Mutations in a minibinder designed against TdcF

An isoleucine in a loop of the TdcF protein marks the site this 79-residue minibinder covers, with charged and polar loop residues nearby. All structures and outcomes below are computed predictions, and none has been checked by experiment.

Target sequence: MGKKVISTKNAPAAIGPYAQGIDGGGTVYVSGQLPADPETGELAGEDIASQTEQSLKNVQAVLGEAGLTLGHVVKASVFLKDMGDFAGMNEVYARYFTEHCPARSAVQVAALPKDALVEIEVIAVR

Starting binder: SEEDERDEEETVGKFKDVQSRLVARTERETAGLGKEEQAEAVRKAKERMLKSYSRQVALGFAGKPELAERISERFRAAL

Structure prediction before any mutation:
């Protein structure tokens, strides 16, 4: 039984005691992706649309390293700093998850790292 | 510890990789500037990156402040 670490330079580096993603025997867990630019480590823009887009691109990059696409995602968790951003997040989200959408939670949290507006984590299956 | 040493080396390696890509990107974005202006843009980009990654290390290794500080010092030395 293998736990396999997924690591790519095309998503923000995992700094600290965690991995960008883990393949746990056919189920792939992608750590919550802040909307950080993989090269600078800074948030990609100040608005919810720019940040949602970058968070999803980071998710795609981690999945891609595992040979997967967003079509393999079965669960998405969306963490918002402010529920008032739901519509803006959802507009971008809908461009990335088009058919056979994954199960989803979207919730408001007290804070996100780096004062991000959004963080998205996913679970995918091969 | 061996675990701490591995974490430190991996983290510094990630920072160096990102730095290389950031420099290349900044040089492309400023190709129309004079050499002194381009060098200043690269320096500013490196300093923003250093600040961002040092903050991330402080959070990611909050339980090991001496390790976090050592990693951040190595980030600065790699600029």
């Amino acid at each position: 039984m293998g736990k396999k670490v997924i690591s790519t330079k095309n998503a923000p580096a995992a700094i600290g005691p965690y991995a960008q993603g883990i393949d746990g025997g056919g189920t792939v867990y992608v750590s919550g992706q802040l909307p950080a630019d993989p090269e600078t480590g800074e948030l990609a823009g100040e608005d919810i649309a720019s940040q949602t887009e970058q968070s999803l691109k980071n998710v795609q990059a981690v999945l891609g390293e595992a040979g997967l696409t967003l079509g393999h995602v079965v669960k998405a968790s969306v963490f918002l700093k402010d529920m008032g951003d739901f519509a803006g997040m959802n507009e971008v989200y809908a461009r990335y998850f088009t058919e056979h959408c994954p199960a989803r939670s979207a919730v408001q949290v007290a804070a996100l790292p780096k004062d991000a507006l959004v963080e998205i984590e996913v679970i995918a299956v091969r | 510890s061996e675990e701490d040493e591995r974490d430190e080396e991996e983290t510094v390696g990630k920072f160096k990789d990102v730095q290389s890509r950031l420099v290349a990107r900044t040089e492309r974005e400023t190709a129309g500037l004079g050499k002194e202006e381009q060098a200043e843009a690269v320096r500013k980009a490196k300093e923003r990156m250093l600040k961002s990654y040092s903050r991330q290390v402080a959070l990611g290794f909050a339980g090991k402040p001496e390790l976090a500080e050592r990693i951040s010092e190595r980030f600065r030395a790699a600029l």

Binder residues Thr11, Tyr53, Gln56 and Val57 initially gather around that isoleucine, target Ile15. Binder helix 1 also meets target Lys9, Ala13, Ala14, Asp37 and Glu39, while helix 2 reaches Gly16, Gly41, Glu42 and Lys114. Each trial is compared with the parent sequence, the best design up to that point. All mutations are in the binder.

(1) The pair p.Ser52Lys and p.Phe61Ser is predicted to bind worse. In the parent's helix 2, Ser52 hydrogen-bonds to target Lys114 and the Gly41 backbone, and Phe61 lies against target Gly16. The variant cannot be placed reliably. Lysine may be repelled by Lys114, and serine may leave Gly16 uncovered.

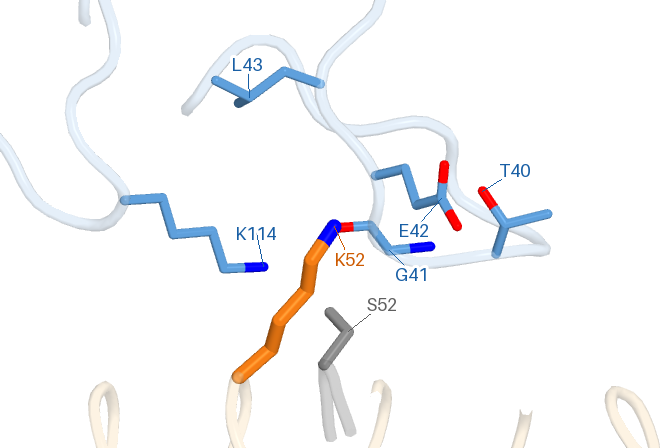
Mutation p.Ser52Lys near target Gly41, Glu42 and Lys114, with the old side chain gray, the new one orange and target residues blue. In every panel, a dashed line is a polar contact in that particular model; the text goes by what most predictions agree on, which may be fewer bonds.

(2) With p.Phe61Ile alone, the modelled interaction gets weaker. The isoleucine's contacts are uncertain, but a flat ring plausibly covers the backbone at target Gly16 better than a branched side chain does.

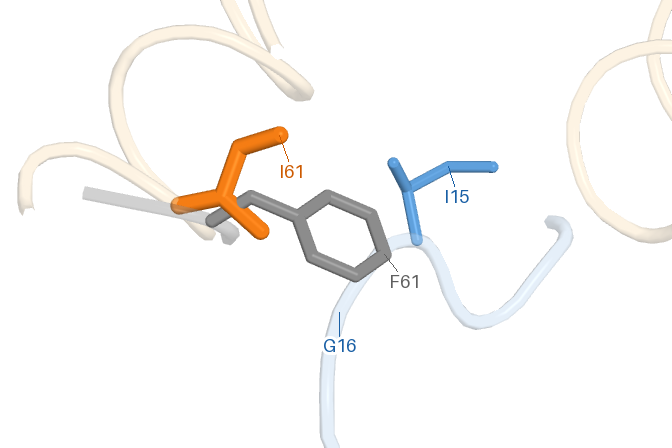
Mutation p.Phe61Ile beside target Ile15 and Gly16.

(3) Together, p.Asp17Tyr and p.Arg25Tyr are predicted to destabilize the complex. On helix 1, Asp17 forms a salt bridge with target Lys9, and Arg25 pairs with target Asp37 and Glu39. No dependable arrangement emerges for the tyrosines, whose neutral rings probably cannot compensate for the lost charge pairs.

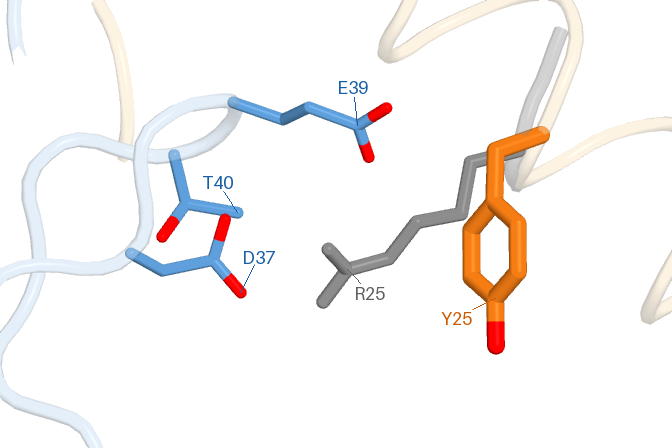
Mutation p.Arg25Tyr, overlaid on the parent's pose, with target Asp37, Glu39 and Thr40.

(4) Combining p.Lys14Gln and p.Arg21Val gives a poorer predicted binder. Lys14 and Arg21 extend from helix 1 to hydrogen-bond with the target backbone at Ala14 and Lys9, respectively. The shorter, uncharged replacements may fail to reach, although their placement is unresolved.

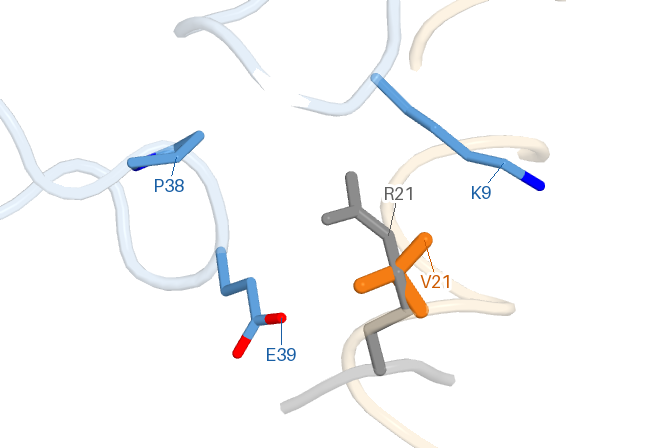
Mutation p.Arg21Val near target Lys9, Pro38 and Glu39.

(5) The variant with p.Ser52Asn and p.Tyr53Trp is predicted to bind far more tightly. Where Tyr53 rests on target Ile15, Trp53 covers both Ile15 and Ala13. Asn52 gives up the serine's hydrogen bonds and only grazes target Thr40. Elsewhere, binder Leu22 settles against Thr40, and binder Arg48 loses its packing against target Glu42. The larger indole surface is a likely source of the gain, though the mutations are not separated. Both enter the parent sequence.

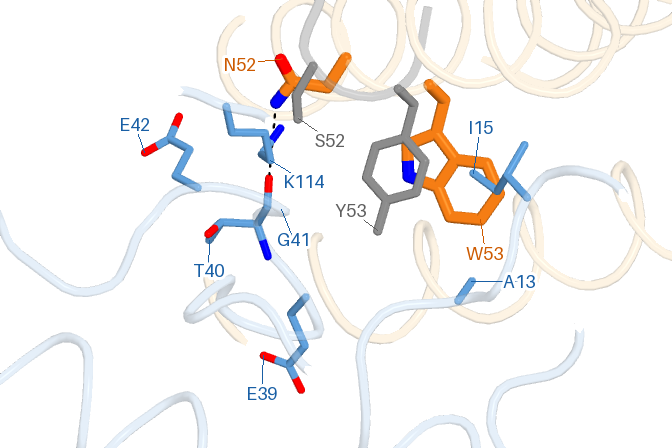
Mutations p.Tyr53Trp and p.Ser52Asn with target Ala13, Ile15, Thr40 and Lys114.

(6) Introducing p.Lys14Leu and p.Trp53Arg makes the modelled interaction much weaker. Leucine cannot supply the lysine's hydrogen bond to the target Ala14 backbone, and arginine brings a charge where tryptophan covers nonpolar target Ala13 and Ile15. Either could be costly, but the variant's binding geometry is uncertain.

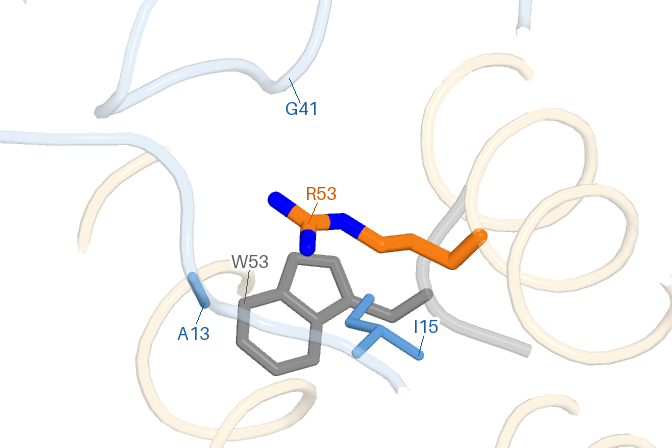
Mutation p.Trp53Arg beside target Ala13, Ile15 and Gly41.

(7) The single mutation p.Leu22Val is predicted to destabilize the complex greatly. Leu22 reaches from helix 1 to target Thr40. Valine may be too short to do so, though there is no reliable structure to confirm this.

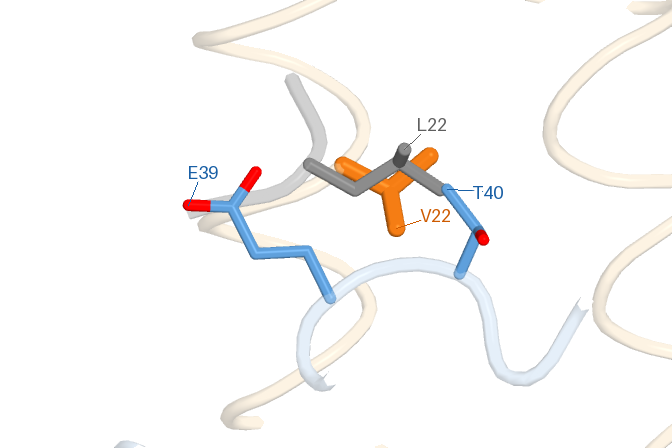
Mutation p.Leu22Val near target Glu39 and Thr40.

(8) With p.Arg48Lys and p.Phe61Met, the design is predicted to bind more weakly. Arg48 on helix 2 forms a salt bridge with target Glu42, whereas Lys48 only brushes Glu42 and Thr40. Met61 trades the ring's contact with target Gly16 for a glancing one with Ile15. Binder Asn52 gains contacts with target Gly41 and Glu42, but binder Lys14 loses its backbone hydrogen bond. Preserving charge and hydrophobicity is apparently not enough here.

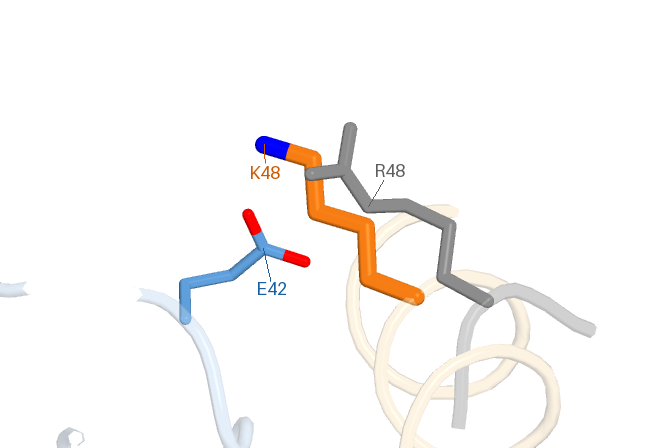
Mutation p.Arg48Lys opposite target Glu42.

(9) Mutation p.Leu22Phe yields a far poorer predicted binder. Phe22 still lies against target Thr40, and binder Arg25 gains packing against target Glu39, so the contacts do not explain the loss. The ring may fit the space badly.

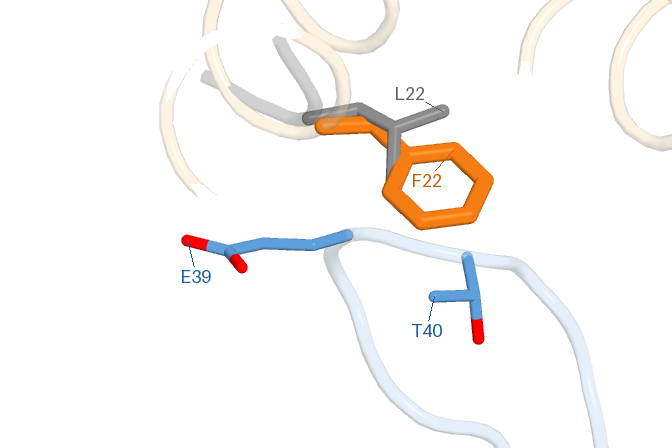
Mutation p.Leu22Phe with target Glu39 and Thr40.

(10) The p.Leu22Ile variant is predicted to bind much worse. Whether it keeps the contact with target Thr40 is unclear, as its position is poorly defined. With smaller, larger and equal-sized hydrophobic replacements all losing, leucine's particular shape appears to matter.

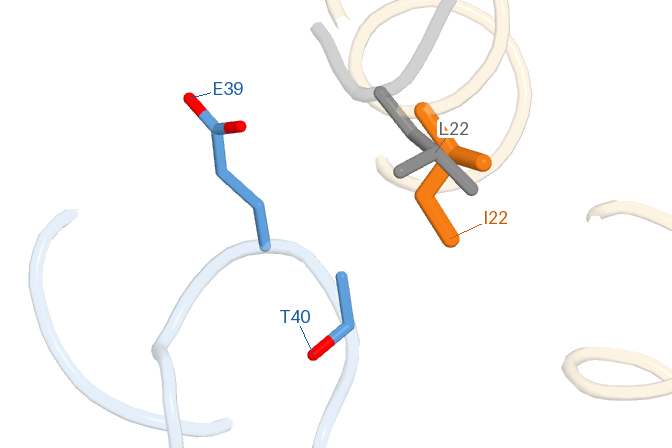
Mutation p.Leu22Ile beside target Glu39 and Thr40.

(11) On its own, p.Val18Ala is predicted to stabilize the complex greatly. Val18 on helix 1 sits against target Glu39, which Ala18 scarcely reaches. In exchange, binder Thr11, Leu22 and Met49 gain packing against target Ile15, Glu39 and Thr40, respectively. The smaller side chain may let both helices seat more closely, and alanine also favors helix formation. The mutation is carried forward.

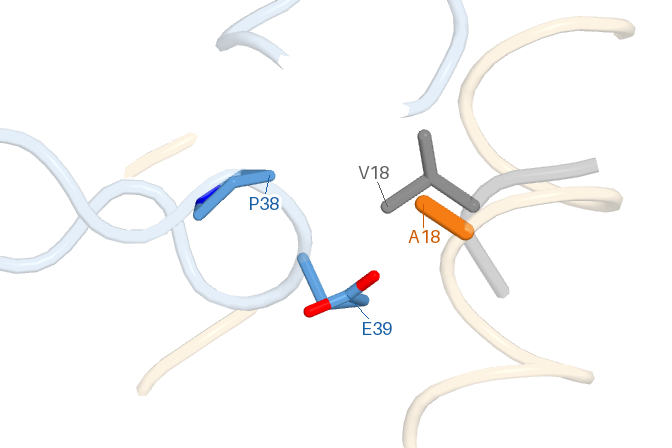
Mutation p.Val18Ala near target Pro38 and Glu39.

(12) With p.Trp53Tyr and p.Arg55Glu, the modelled interaction gets far weaker. Tyr53 keeps the contact with target Ile15 but loses the tryptophan's packing on Ala13 and its hydrogen bond to the Glu39 backbone. Arg55 lies along target Lys114 and pairs with Asp115, while Glu55 pairs with Lys114. That salt bridge and new hydrogen bonds from binder Asn52 seem unable to offset the smaller ring.

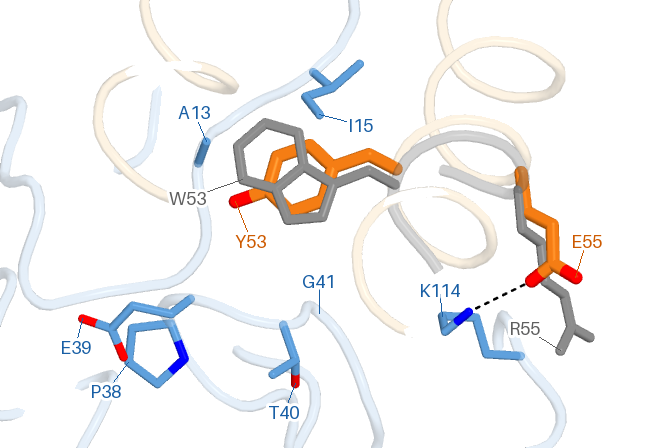
Mutations p.Trp53Tyr and p.Arg55Glu with target Ala13, Ile15, Glu39 and Lys114.

(13) The combination of p.Arg21Gln and p.Asn52Lys is predicted to bind far worse. In the parent, Arg21 bonds to the target Lys9 backbone and forms a salt bridge with Glu39, while Asn52 nestles against target Gly41 and Glu42. The variant has no trustworthy placement. Glutamine cannot keep the salt bridge, and lysine may again sit unfavorably near target Lys114.

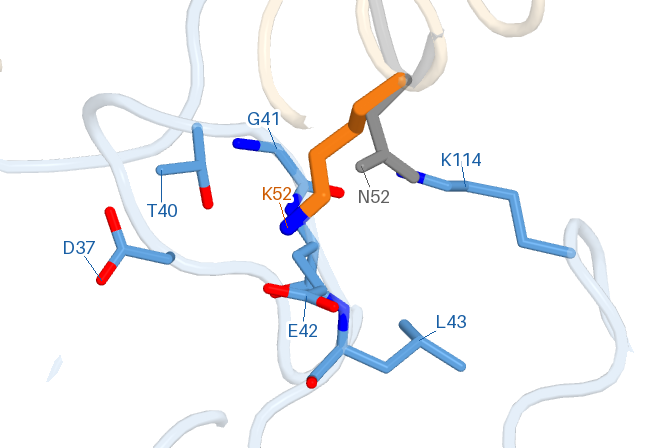
Mutation p.Asn52Lys, overlaid on the parent's pose, with target Gly41, Glu42 and Lys114.

(14) Pairing p.Arg55Glu with p.Val57Ala gives a better predicted binder. Position 55 switches its salt bridge from target Asp115 to Lys114, which also gains a hydrogen bond from binder Asn52. Ala57 retains only a trace of the valine's contact with target Ile15, and binder Arg21 comes near the like charge of target Lys9. Neither mutation is isolated, but the result suggests that losing tryptophan was the main cost in trial 12. Both join the parent sequence.

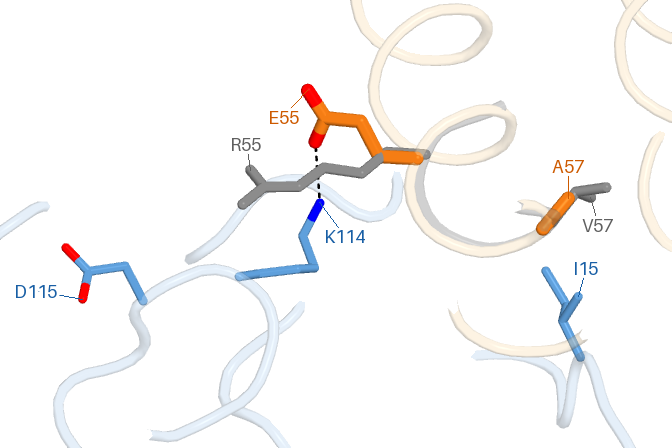
Mutations p.Arg55Glu and p.Val57Ala with target Ile15, Lys114 and Asp115.

(15) Mutations p.Met49Leu and p.Gln56Arg are predicted to destabilize the complex markedly. Both helix 2 positions keep their target partners, Thr40 and Ile15 respectively, and Arg56 adds a hydrogen bond to the target Ala13 backbone. However, binder Thr11 leaves Ile15, and binder Arg21 shifts its hydrogen bond from the target Lys9 backbone to Asn10. Disturbance of helix 1 may outweigh the added bonding.

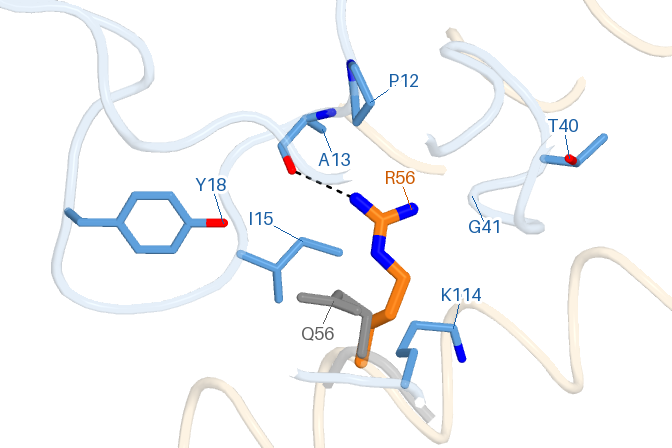
Mutation p.Gln56Arg near target Ala13, Ile15 and Tyr18.

(16) The variant carrying p.Ser20Pro and p.Met49Leu is predicted to bind much more weakly. Neither serine nor proline at position 20 contacts the target consistently, and Leu49 only skims target Glu39 and Thr40, where methionine rests against Thr40. Binder Thr11, Lys14 and Arg21 all lose packing, consistent with proline distorting helix 1. Leu49, shared with trial 15, may also contribute.

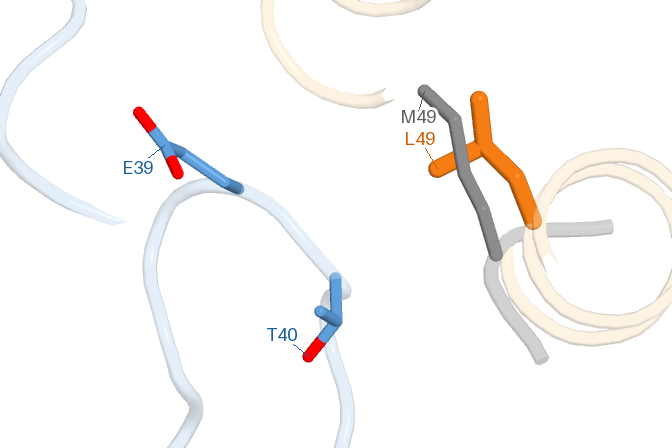
Mutation p.Met49Leu beside target Glu39 and Thr40.

The best design overall is that of trial 14, which is predicted to bind far better than the start and has a confidently modelled interface. It carries p.Val18Ala, p.Ser52Asn, p.Tyr53Trp, p.Arg55Glu and p.Val57Ala.

Final binder: SEEDERDEEETVGKFKDAQSRLVARTERETAGLGKEEQAEAVRKAKERMLKNWSEQAALGFAGKPELAERISERFRAAL

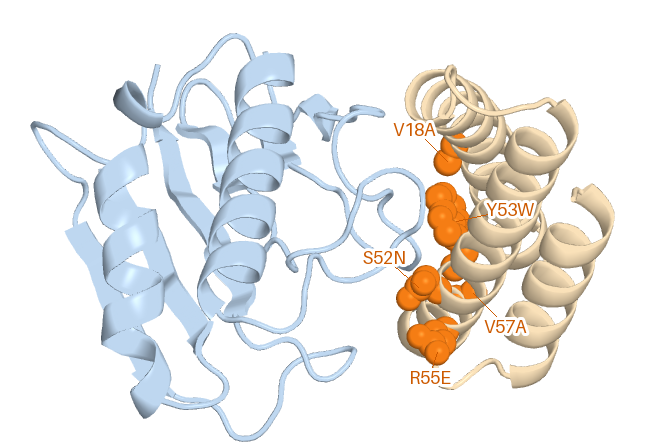
The whole final complex, with the target pale blue, the binder pale orange and side chains that differ from the start as orange spheres.

Against TdcF, the predictions favor broad nonpolar cover for the target loop containing Ala13, Ile15 and Gly16. Tryptophan at binder position 53 and phenylalanine at 61 provide it, supported by Thr11 and Gln56. Along target Glu39 and Thr40, fit appears more important than bulk: the models prefer alanine at 18 and specifically leucine at 22, with methionine at 49 supported only by paired mutations.

Around these contacts, the favored binder complements the target's charges, setting Asp17 against Lys9, Arg21 against Glu39, Arg25 against Asp37 and Glu39, Arg48 against Glu42, and Glu55 against Lys114. Binder Lys14 and Arg21 are long enough to hydrogen-bond to the target backbone, and a compact, neutral Asn52 bonds to target Lys114. The predictions disfavor valine, isoleucine or phenylalanine at 22 and isoleucine at 61. Paired mutations also suggest avoiding lysine at 52, tyrosine or arginine at 53, arginine at 56, proline within helix 1, and removal of that helix's interfacial charges.